# Designing a nanobody against a Pseudomonadota transcriptional regulator

Target, a transcriptional regulator from Pseudomonadota (possibly one domain of it): MGIIKKETNVTPTFSEKPTPEEVKAARINAGLTQVQAAARFGYSLRNWQAKEDAGSNGRSLSIGEYELLLLMGNSHPTLVATHRVVTKLTNK

Starting nanobody, numbered sequentially along the chain: EVKLVESGGGLVQPGGSLRLSCAASGSISGFLYMGWYRQTPGKQRDLVADIYNSGYILYGDSVKGRFTISRDNTKNTVYLQMNSLKPEDTAVYYCYGLTGSRQSYWGQGTQVTVSS

Computed backbone of the complex, before any changes:
Amino acid sequence: MGIIKKETNVTPTFSEKPTPEEVKAARINAGLTQVQAAARFGYSLRNWQAKEDAGSNGRSLSIGEYELLLLMGNSHPTLVATHRVVTKLTNK
Amino acid sequence: EVKLVESGGGLVQPGGSLRLSCAASGSISGFLYMGWYRQTPGKQRDLVADIYNSGYILYGDSVKGRFTISRDNTKNTVYLQMNSLKPEDTAVYYCYGLTGSRQSYWGQGTQVTVSS
């Protein structure tokens, strides 16, 4: 019988989906245009624009999508992400 | 916990200049953006200027070309240079910041009065 390692607390970082203003701010900090953000997250441009429109009743980003966007903009409250570093092996 | 404290408000004649400062009691590196909003009695707070963590800047239409927002991360301070002031710029100016942790902070406000 194997011992299952007890998981750490997996409570979500956020309890609510982001507001349109929060989505816009996180995108800007990630250095993405709306077109780029839509493509990166698998949305149409129109659908992405609705996520940033305060007058829209459309769906926002999921909490997980928002966390990724914050990580891309180095604005996540508890986590950091780094690009994978390609280390060249140098020969003479 | 961060506190925002504005300074630099006052009375100035039309065409004059003022520089507002917003000092934070802690690091501002975790903010998505910081900025300035203004309010006249009986109205909602209007955007004056936002500066994003990335350095992107957004101005309200009525202040473009006259106001300049800037940031000094080493002093944890955001500035608003206000030039060519008009009577319509008379308001209480509030510093504001939104963090990536869904926390928002408002300063107590500083009065700017533009009158001859």
């Amino acid at each position: 019988m194997g011992i299952i390692k007890k998981e750490t607390n997996v409570t979500p970082t956020f309890s609510e989906k982001p507001t349109p203003e929060e989505v816009k701010a996180a995108r800007i900090n990630a250095g993405l245009t709306q077109v780029q953000a839509a493509a990166r997250f698998g949305y149409s441009l129109r659908n992405w624009q609705a996520k940033e429109d305060a007058g829209s009743n459309g769906r926002s980003l999921s909490i997980g999508e928002y966390e990724l966007l914050l990580l891309m903009g180095n604005s996540h409250p508890t986590l950091v992400a780094t690009h994978r570093v390609v280390t060249k092996l140098t020969n003479k | 916990e961060v506190k925002l404290v504005e300074s630099g408000g006052g009375l100035v004649q039309p065409g004059g200049s003022l520089r507002l400062s917003c000092a934070a009691s802690g690091s501002i590196s975790g903010f998505l953006y910081m900025g300035w909003y203004r309010q006249t009695p009986g109205k909602q707070r209007d955007l004056v200027a936002d500066i994003y963590n990335s350095g992107y800047i957004l101005y309200g239409d009525s202040v473009k070309g006259r106001f300049t927002i800037s940031r000094d991360n080493t002093k944890n301070t955001v500035y608003l240079q206000m030039n060519s002031l008009k009577p319509e710029d008379t308001a209480v100016y509030y510093c504001y910041g939104l963090t990536g942790s869904r926390q928002s902070y408002w300063g107590q406000g500083t009065q700017v009065t533009v009158s001859s």

All structures and binding outcomes here come from computation, not experiment.

## Step 1: Y52F/S54G

How does Y52F/S54G fare against the target compared with the starting design?

Prediction: It fares far worse, with no reliable pose. In the binder's CDR2, Tyr52 rests on target Ala25 and Ile28, while the Ser54 backbone hydrogen-bonds to target Asn29. The swaps remove two hydroxyls and may loosen the loop, but their effects cannot be separated.

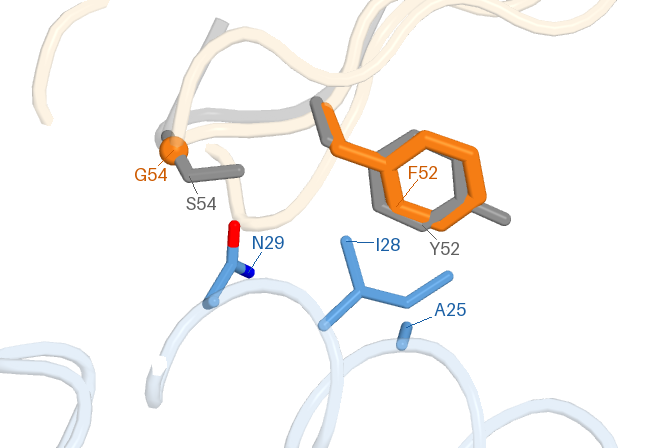
Y52F/S54G laid onto the earlier pose, with old side chains gray, new ones orange, and target Ala25, Ile28 and Asn29 blue. In every panel, a dashed line is a polar contact in that particular model; only those that persist from model to model count as bonds in the text.

## Step 2: Y33A/S54R

Could Y33A/S54R give the binder a tighter hold?

Prediction: No, a looser hold, and the placement becomes uncertain. Tyr33 in CDR1 hydrogen-bonds to target Glu21 and packs against it and Ala25. Alanine cannot make that bond, and arginine adds bulk near target Asn29. Either could contribute.

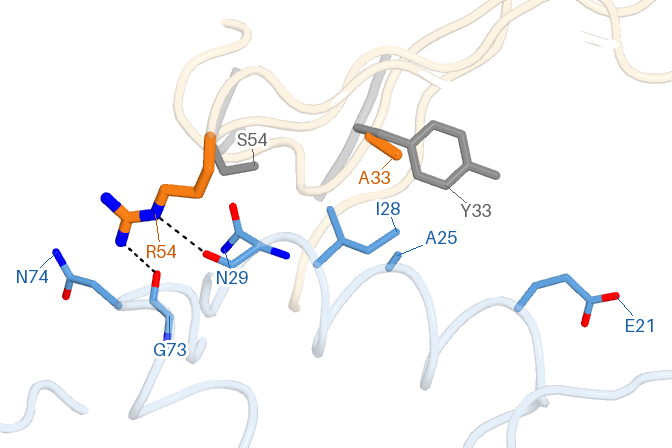
Y33A/S54R near target Glu21, Ala25, Ile28 and Asn29.

## Step 3: L32R/Y56D/G100A/S101W

Is binding enhanced by L32R/Y56D/G100A/S101W?

Prediction: No, it is greatly diminished, and no dependable pose emerges. Binder Leu32 contacts target Ala25 and Asn29, and Tyr56 lies on target Ile28. In CDR3, Gly100 and Ser101 only graze the target. With two new charges and a large ring arriving together, the cause is unclear.

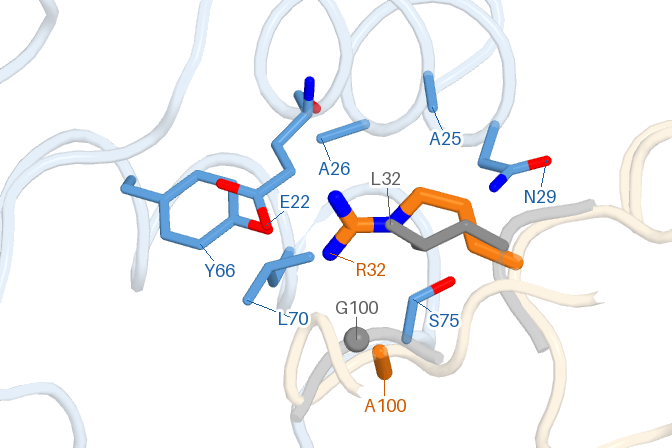
L32R and G100A laid onto the earlier pose, near target Ala25, Asn29, Tyr66 and Ser75.

## Step 4: Y33I/L98R

How does Y33I/L98R compare with the best design so far?

Prediction: It fares far worse and cannot be placed with confidence. Binder Leu98 just brushes target Glu22, so arginine might seem a natural partner for that acid. Isoleucine, however, cannot supply Tyr33's hydrogen bond to target Glu21, which may outweigh any attraction.

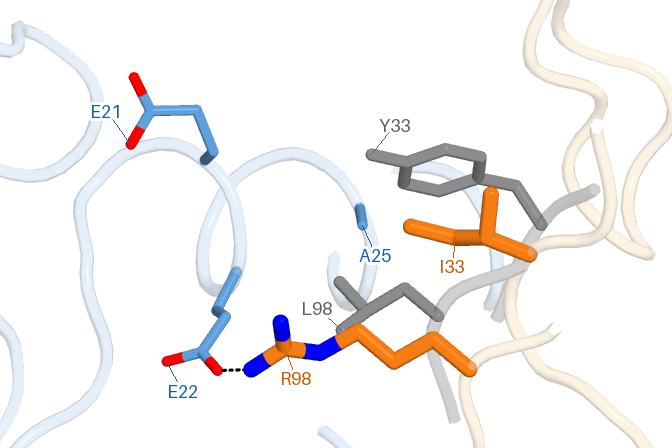
Y33I/L98R near target Glu21, Glu22 and Ala25.

## Step 5: N53L/R102Q

Could N53L/R102Q tighten the binder's hold?

Prediction: Yes, a tighter hold, and this becomes the best design so far. Leu53 keeps the backbone hydrogen bond to target Asn29 and adds packing on target Ser75. In CDR3, Gln102 gives up arginine's salt bridges to target Glu16 and Glu22, but hydrogen-bonds to Glu22 and still reaches the backbone of target Glu16 and Lys17. Binder Leu98 also settles against Glu22. The extra packing may offset the lost charge pairing.

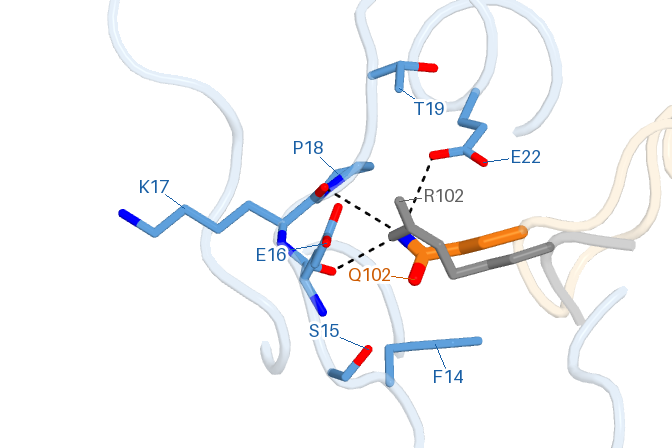
R102Q near target Phe14, Glu16, Lys17 and Glu22.

## Step 6: L53S/Q102Y

Does L53S/Q102Y enhance binding?

Prediction: No, binding is much diminished, with no trustworthy pose. Serine offers less surface than Leu53 for packing on target Ser75. Tyrosine replaces the flexible amide of Gln102, which bonds to the target's loop backbone and Glu22, with a rigid ring. Either swap could be responsible.

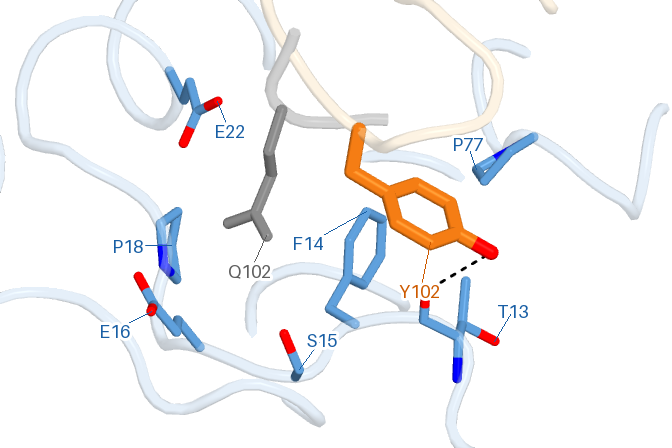
Q102Y near target Phe14, Glu16, Pro18 and Glu22.

## Step 7: Y33I/Y52F/L53N/Q102G

How does Y33I/Y52F/L53N/Q102G fare?

Prediction: Far worse, and its position on the target is unresolved. The swaps remove the groups that bond binder Tyr33 to target Glu21 and binder Gln102 to target Glu22. They also strip Tyr52's hydroxyl and restore Asn53, which did not pack on target Ser75. Several losses may add up.

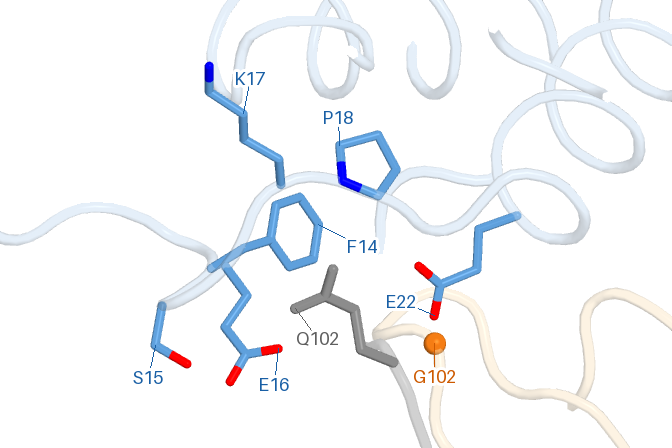
Q102G laid onto the earlier pose, near target Phe14, Glu16, Lys17 and Glu22.

## Step 8: L53I/G100Y

Could L53I/G100Y give a tighter hold?

Prediction: No, a much looser hold, without a convincing pose. Isoleucine branches closer to the backbone than Leu53 and may sit differently against target Ser75. Binder Gly100 skims target Tyr66, Leu70, Ser75 and Pro77, where a tyrosine ring may not fit.

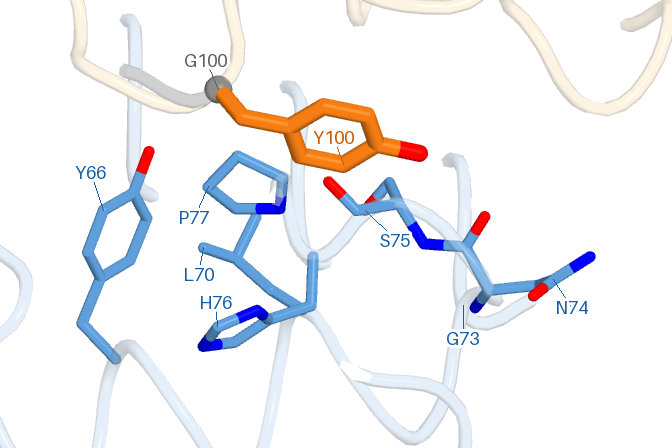
G100Y laid onto the earlier pose, near target Tyr66, Leu70, Ser75 and Pro77.

## Step 9: L98H/Q102Y

Is binding enhanced by L98H/Q102Y?

Prediction: No, it is diminished. His98 gains a hydrogen bond to target Glu22 but loses leucine's packing on target Glu21. Tyr102 spreads along the target's Glu16 to Thr19 loop, giving up the Phe14 contact and the bond to the Glu16 backbone. Binder Gly100 gains a backbone bond to target Tyr66, while Tyr52 loses its packing on target Asn29. The new contacts apparently do not repay the lost ones.

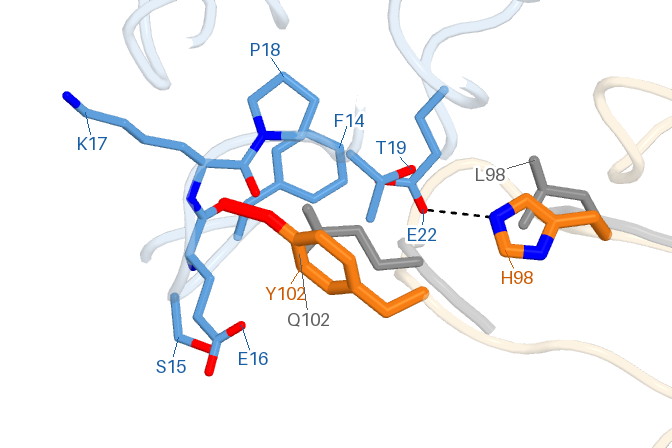
L98H/Q102Y near target Phe14, Glu16, Lys17, Thr19 and Glu22.

## Step 10: L32H/Q102K

How does L32H/Q102K compare with the best design so far?

Prediction: It fares far worse, with no reliable placement. Histidine puts a polar ring where binder Leu32 meets target Ala25. Lysine could pair with target Glu22, but its single amine may not reproduce Gln102's bonds to the target backbone. Neither explanation is tested alone.

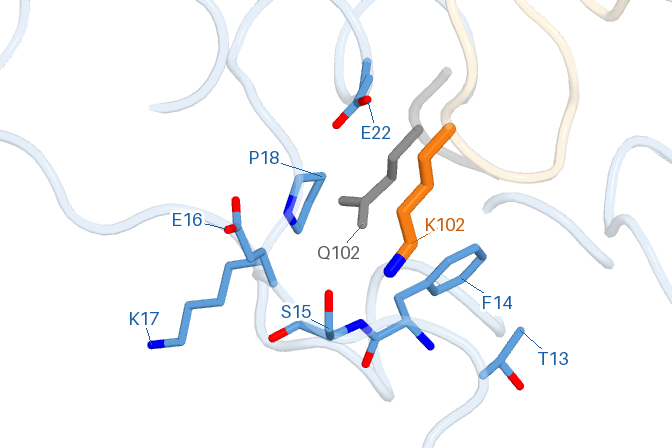
Q102K laid onto the earlier pose, near target Phe14, Glu16, Lys17 and Glu22.

## Step 11: L32E/L53F

Could L32E/L53F strengthen the hold?

Prediction: No, the hold is far looser and the pose uncertain. Both binder leucines bond to target Asn29 through their backbones, with Leu32 packing on target Ala25 and Leu53 on Ser75. Glutamate brings a negative charge toward an already acidic helix, and phenylalanine may crowd its neighbors.

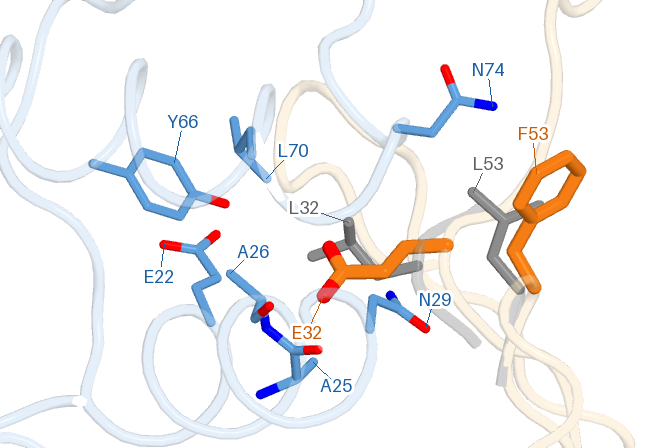
L32E/L53F laid onto the earlier pose, near target Glu22, Ala25, Asn29 and Leu70.

## Step 12: L53Q/Y56D

Does L53Q/Y56D enhance binding?

Prediction: Yes, it is enhanced, making this the best design so far. Gln53 keeps leucine's contacts with target Asn29 and Ser75, and Asp56 packs on target Ile28 as tyrosine did. Binder Tyr52 loses its packing on Asn29, so the contacts do not explain the gain. Y56D also appears in step 3, a reminder that a losing combination does not condemn every swap in it.

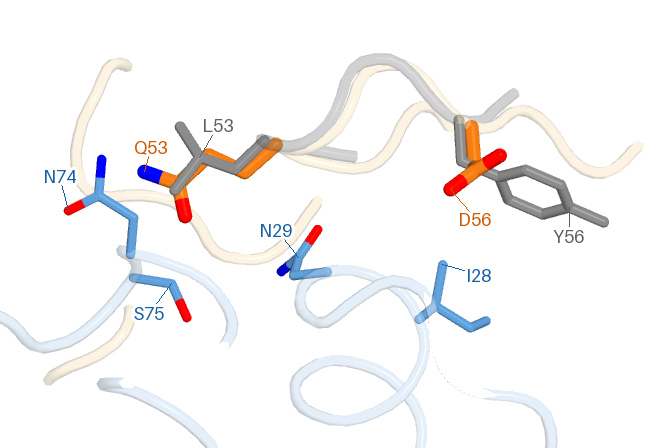
L53Q/Y56D near target Ile28, Asn29, Asn74 and Ser75.

## Step 13: L58E/L98D

How does L58E/L98D fare?

Prediction: Far worse, with no credible pose. Binder Leu58 in CDR2 only lightly touches target Lys24 and Ile28, but Leu98 packs on target Glu21 and Glu22. Aspartate there would face two like charges, so repulsion is a plausible cause, although L58E may contribute.

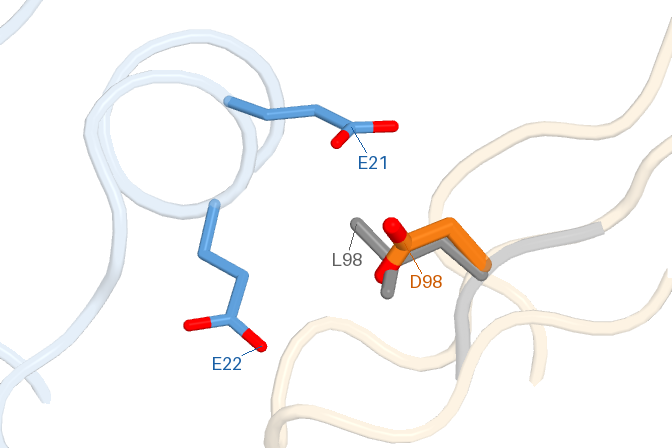
L98D laid onto the earlier pose, near target Glu21 and Glu22.

## Step 14: L32Q/Q53L/G100Q/Q102R

Could L32Q/Q53L/G100Q/Q102R give a tighter hold?

Prediction: Yes, a tighter hold, and it becomes the best design so far. Gln32 keeps its backbone bond to target Asn29 and trades packing on Ala25 for new hydrogen bonds to Asn29 and target Ser75, including the serine's backbone. Gln100 packs on target Ser75 and Pro77, which glycine only skimmed.

Arg102 restores the salt bridge to target Glu22, bonds to the backbone of target Glu16 and Lys17, and packs on target Phe14 and Tyr66. Leu53 makes the same contacts as glutamine. A firmer grip on both target loops may explain the gain, though no single swap can be credited.

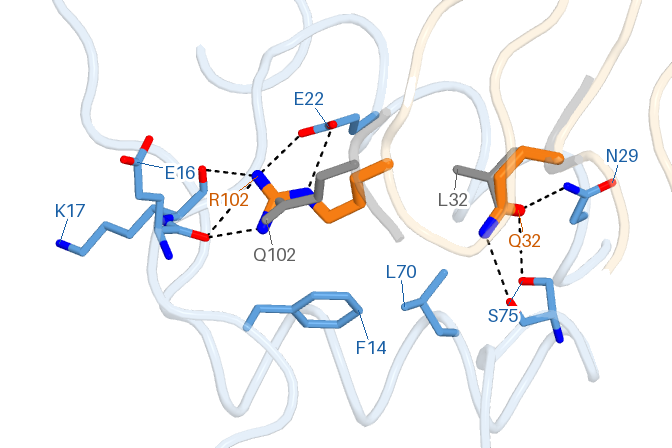
L32Q and Q102R near target Phe14, Glu16, Lys17, Glu22, Asn29 and Ser75.

## Step 15: L53G/Q100G

Is binding enhanced by L53G/Q100G?

Prediction: No, it is greatly diminished. Gly53 keeps the backbone bond to target Asn29 but leaves target Ser75, and Gly100 loses the packing on Ser75 and Pro77. Binder Gln32 also loses its bond to the Ser75 backbone, and Ser54 its packing on Asn29. The two removed side chains seem to support a shared network around this target loop.

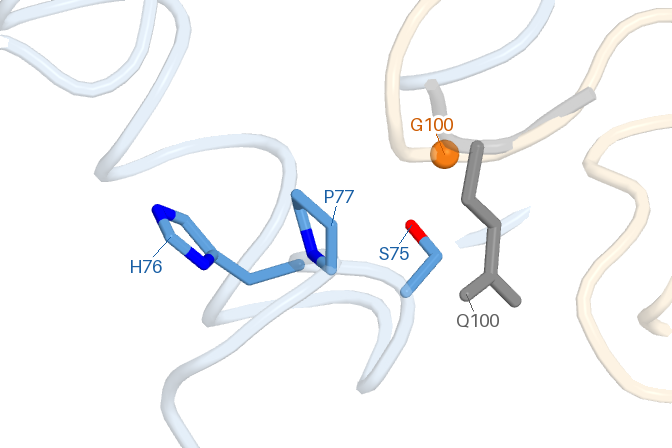
Q100G near target Ser75, His76 and Pro77.

## Step 16: S54R/D56Y/L98R/Q100G

How does S54R/D56Y/L98R/Q100G compare with the best design so far?

Prediction: It fares far worse and finds no dependable pose. Long, charged arginines replace binder Ser54 at target Asn29 and Leu98 at target Glu21 and Glu22. Tyrosine returns beside target Ile28, and the side chain that packs on target Ser75 and Pro77 is removed. Crowding and lost packing could both matter.

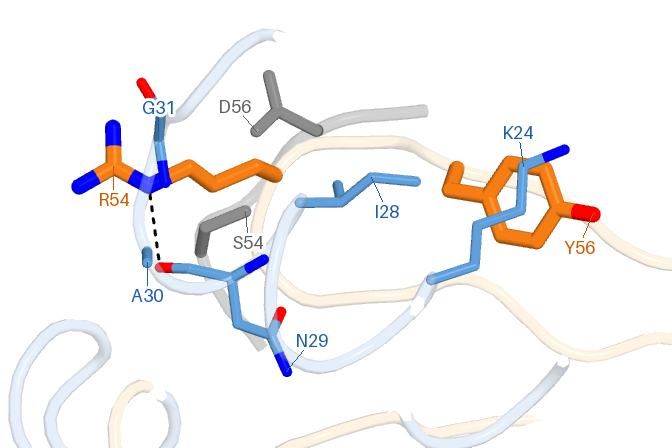
S54R and D56Y near target Lys24, Ile28 and Asn29.

## Step 17: Y33P/R102T

Could Y33P/R102T tighten the hold?

Prediction: No, it is much looser, with the placement in doubt. Proline cannot make Tyr33's bond to target Glu21 and may distort CDR1. Threonine is uncharged and probably too short to span target Glu22 and the loop backbone as Arg102 does.

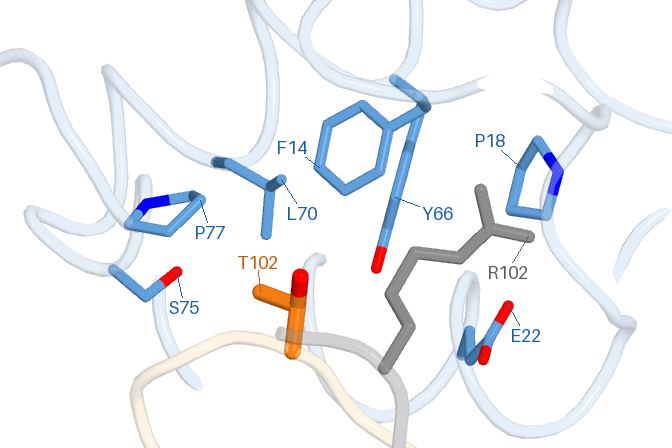
R102T near target Phe14, Glu22 and Tyr66.

## The final design

The best design overall comes from step 14 and carries L32Q/N53L/Y56D/G100Q relative to the start. It is predicted to bind far better than the starting nanobody, with a confidently modelled interface.

Final sequence: EVKLVESGGGLVQPGGSLRLSCAASGSISGFQYMGWYRQTPGKQRDLVADIYLSGDILYGDSVKGRFTISRDNTKNTVYLQMNSLKPEDTAVYYCYGLTQSRQSYWGQGTQVTVSS

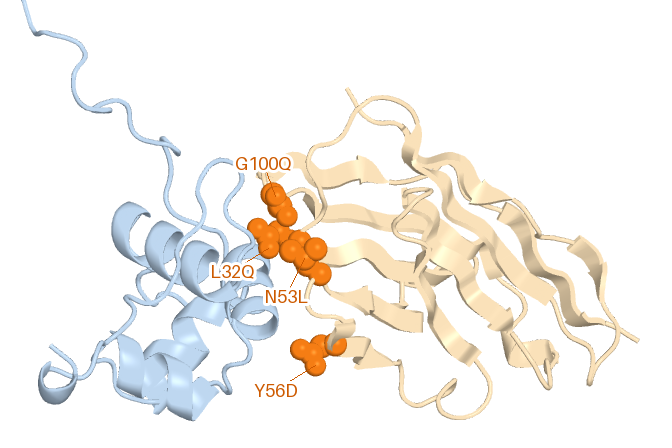
The final complex, with the target pale blue, the binder pale orange and side chains that differ from the start as orange spheres.

## What this target wants from a binder

The predictions favor a binder that covers the target helix from Glu21 to Asn29 and grips two neighboring loops. On the helix, binder Tyr33 and the unchanged Tyr96 hydrogen-bond to target Glu21, and Leu98 packs on Glu21 and Glu22. Binder Tyr52 covers target Ala25, Ile28 and Asn29, while position 56 can touch Ile28 without a ring. The backbones of binder residues 32, 53 and 54 all bond to Asn29.

At the target's Ser75 loop, the favored side chains are medium-sized and flexible: glutamine at binder position 32 for hydrogen bonds, leucine or glutamine at 53, and glutamine at 100 for packing. Binder position 102 suits a long hydrogen-bond donor, arginine or glutamine, that reaches both target Glu22 and the loop backbone around Glu16.

The predictions discourage replacing binder Tyr33, Tyr52 or Ser54, placing a charge at 98, putting rings at 32, 53, 100 or 102, and trimming 53 and 100 together to glycine. Because every step combines swaps, these cautions are inferences rather than verdicts on single residues.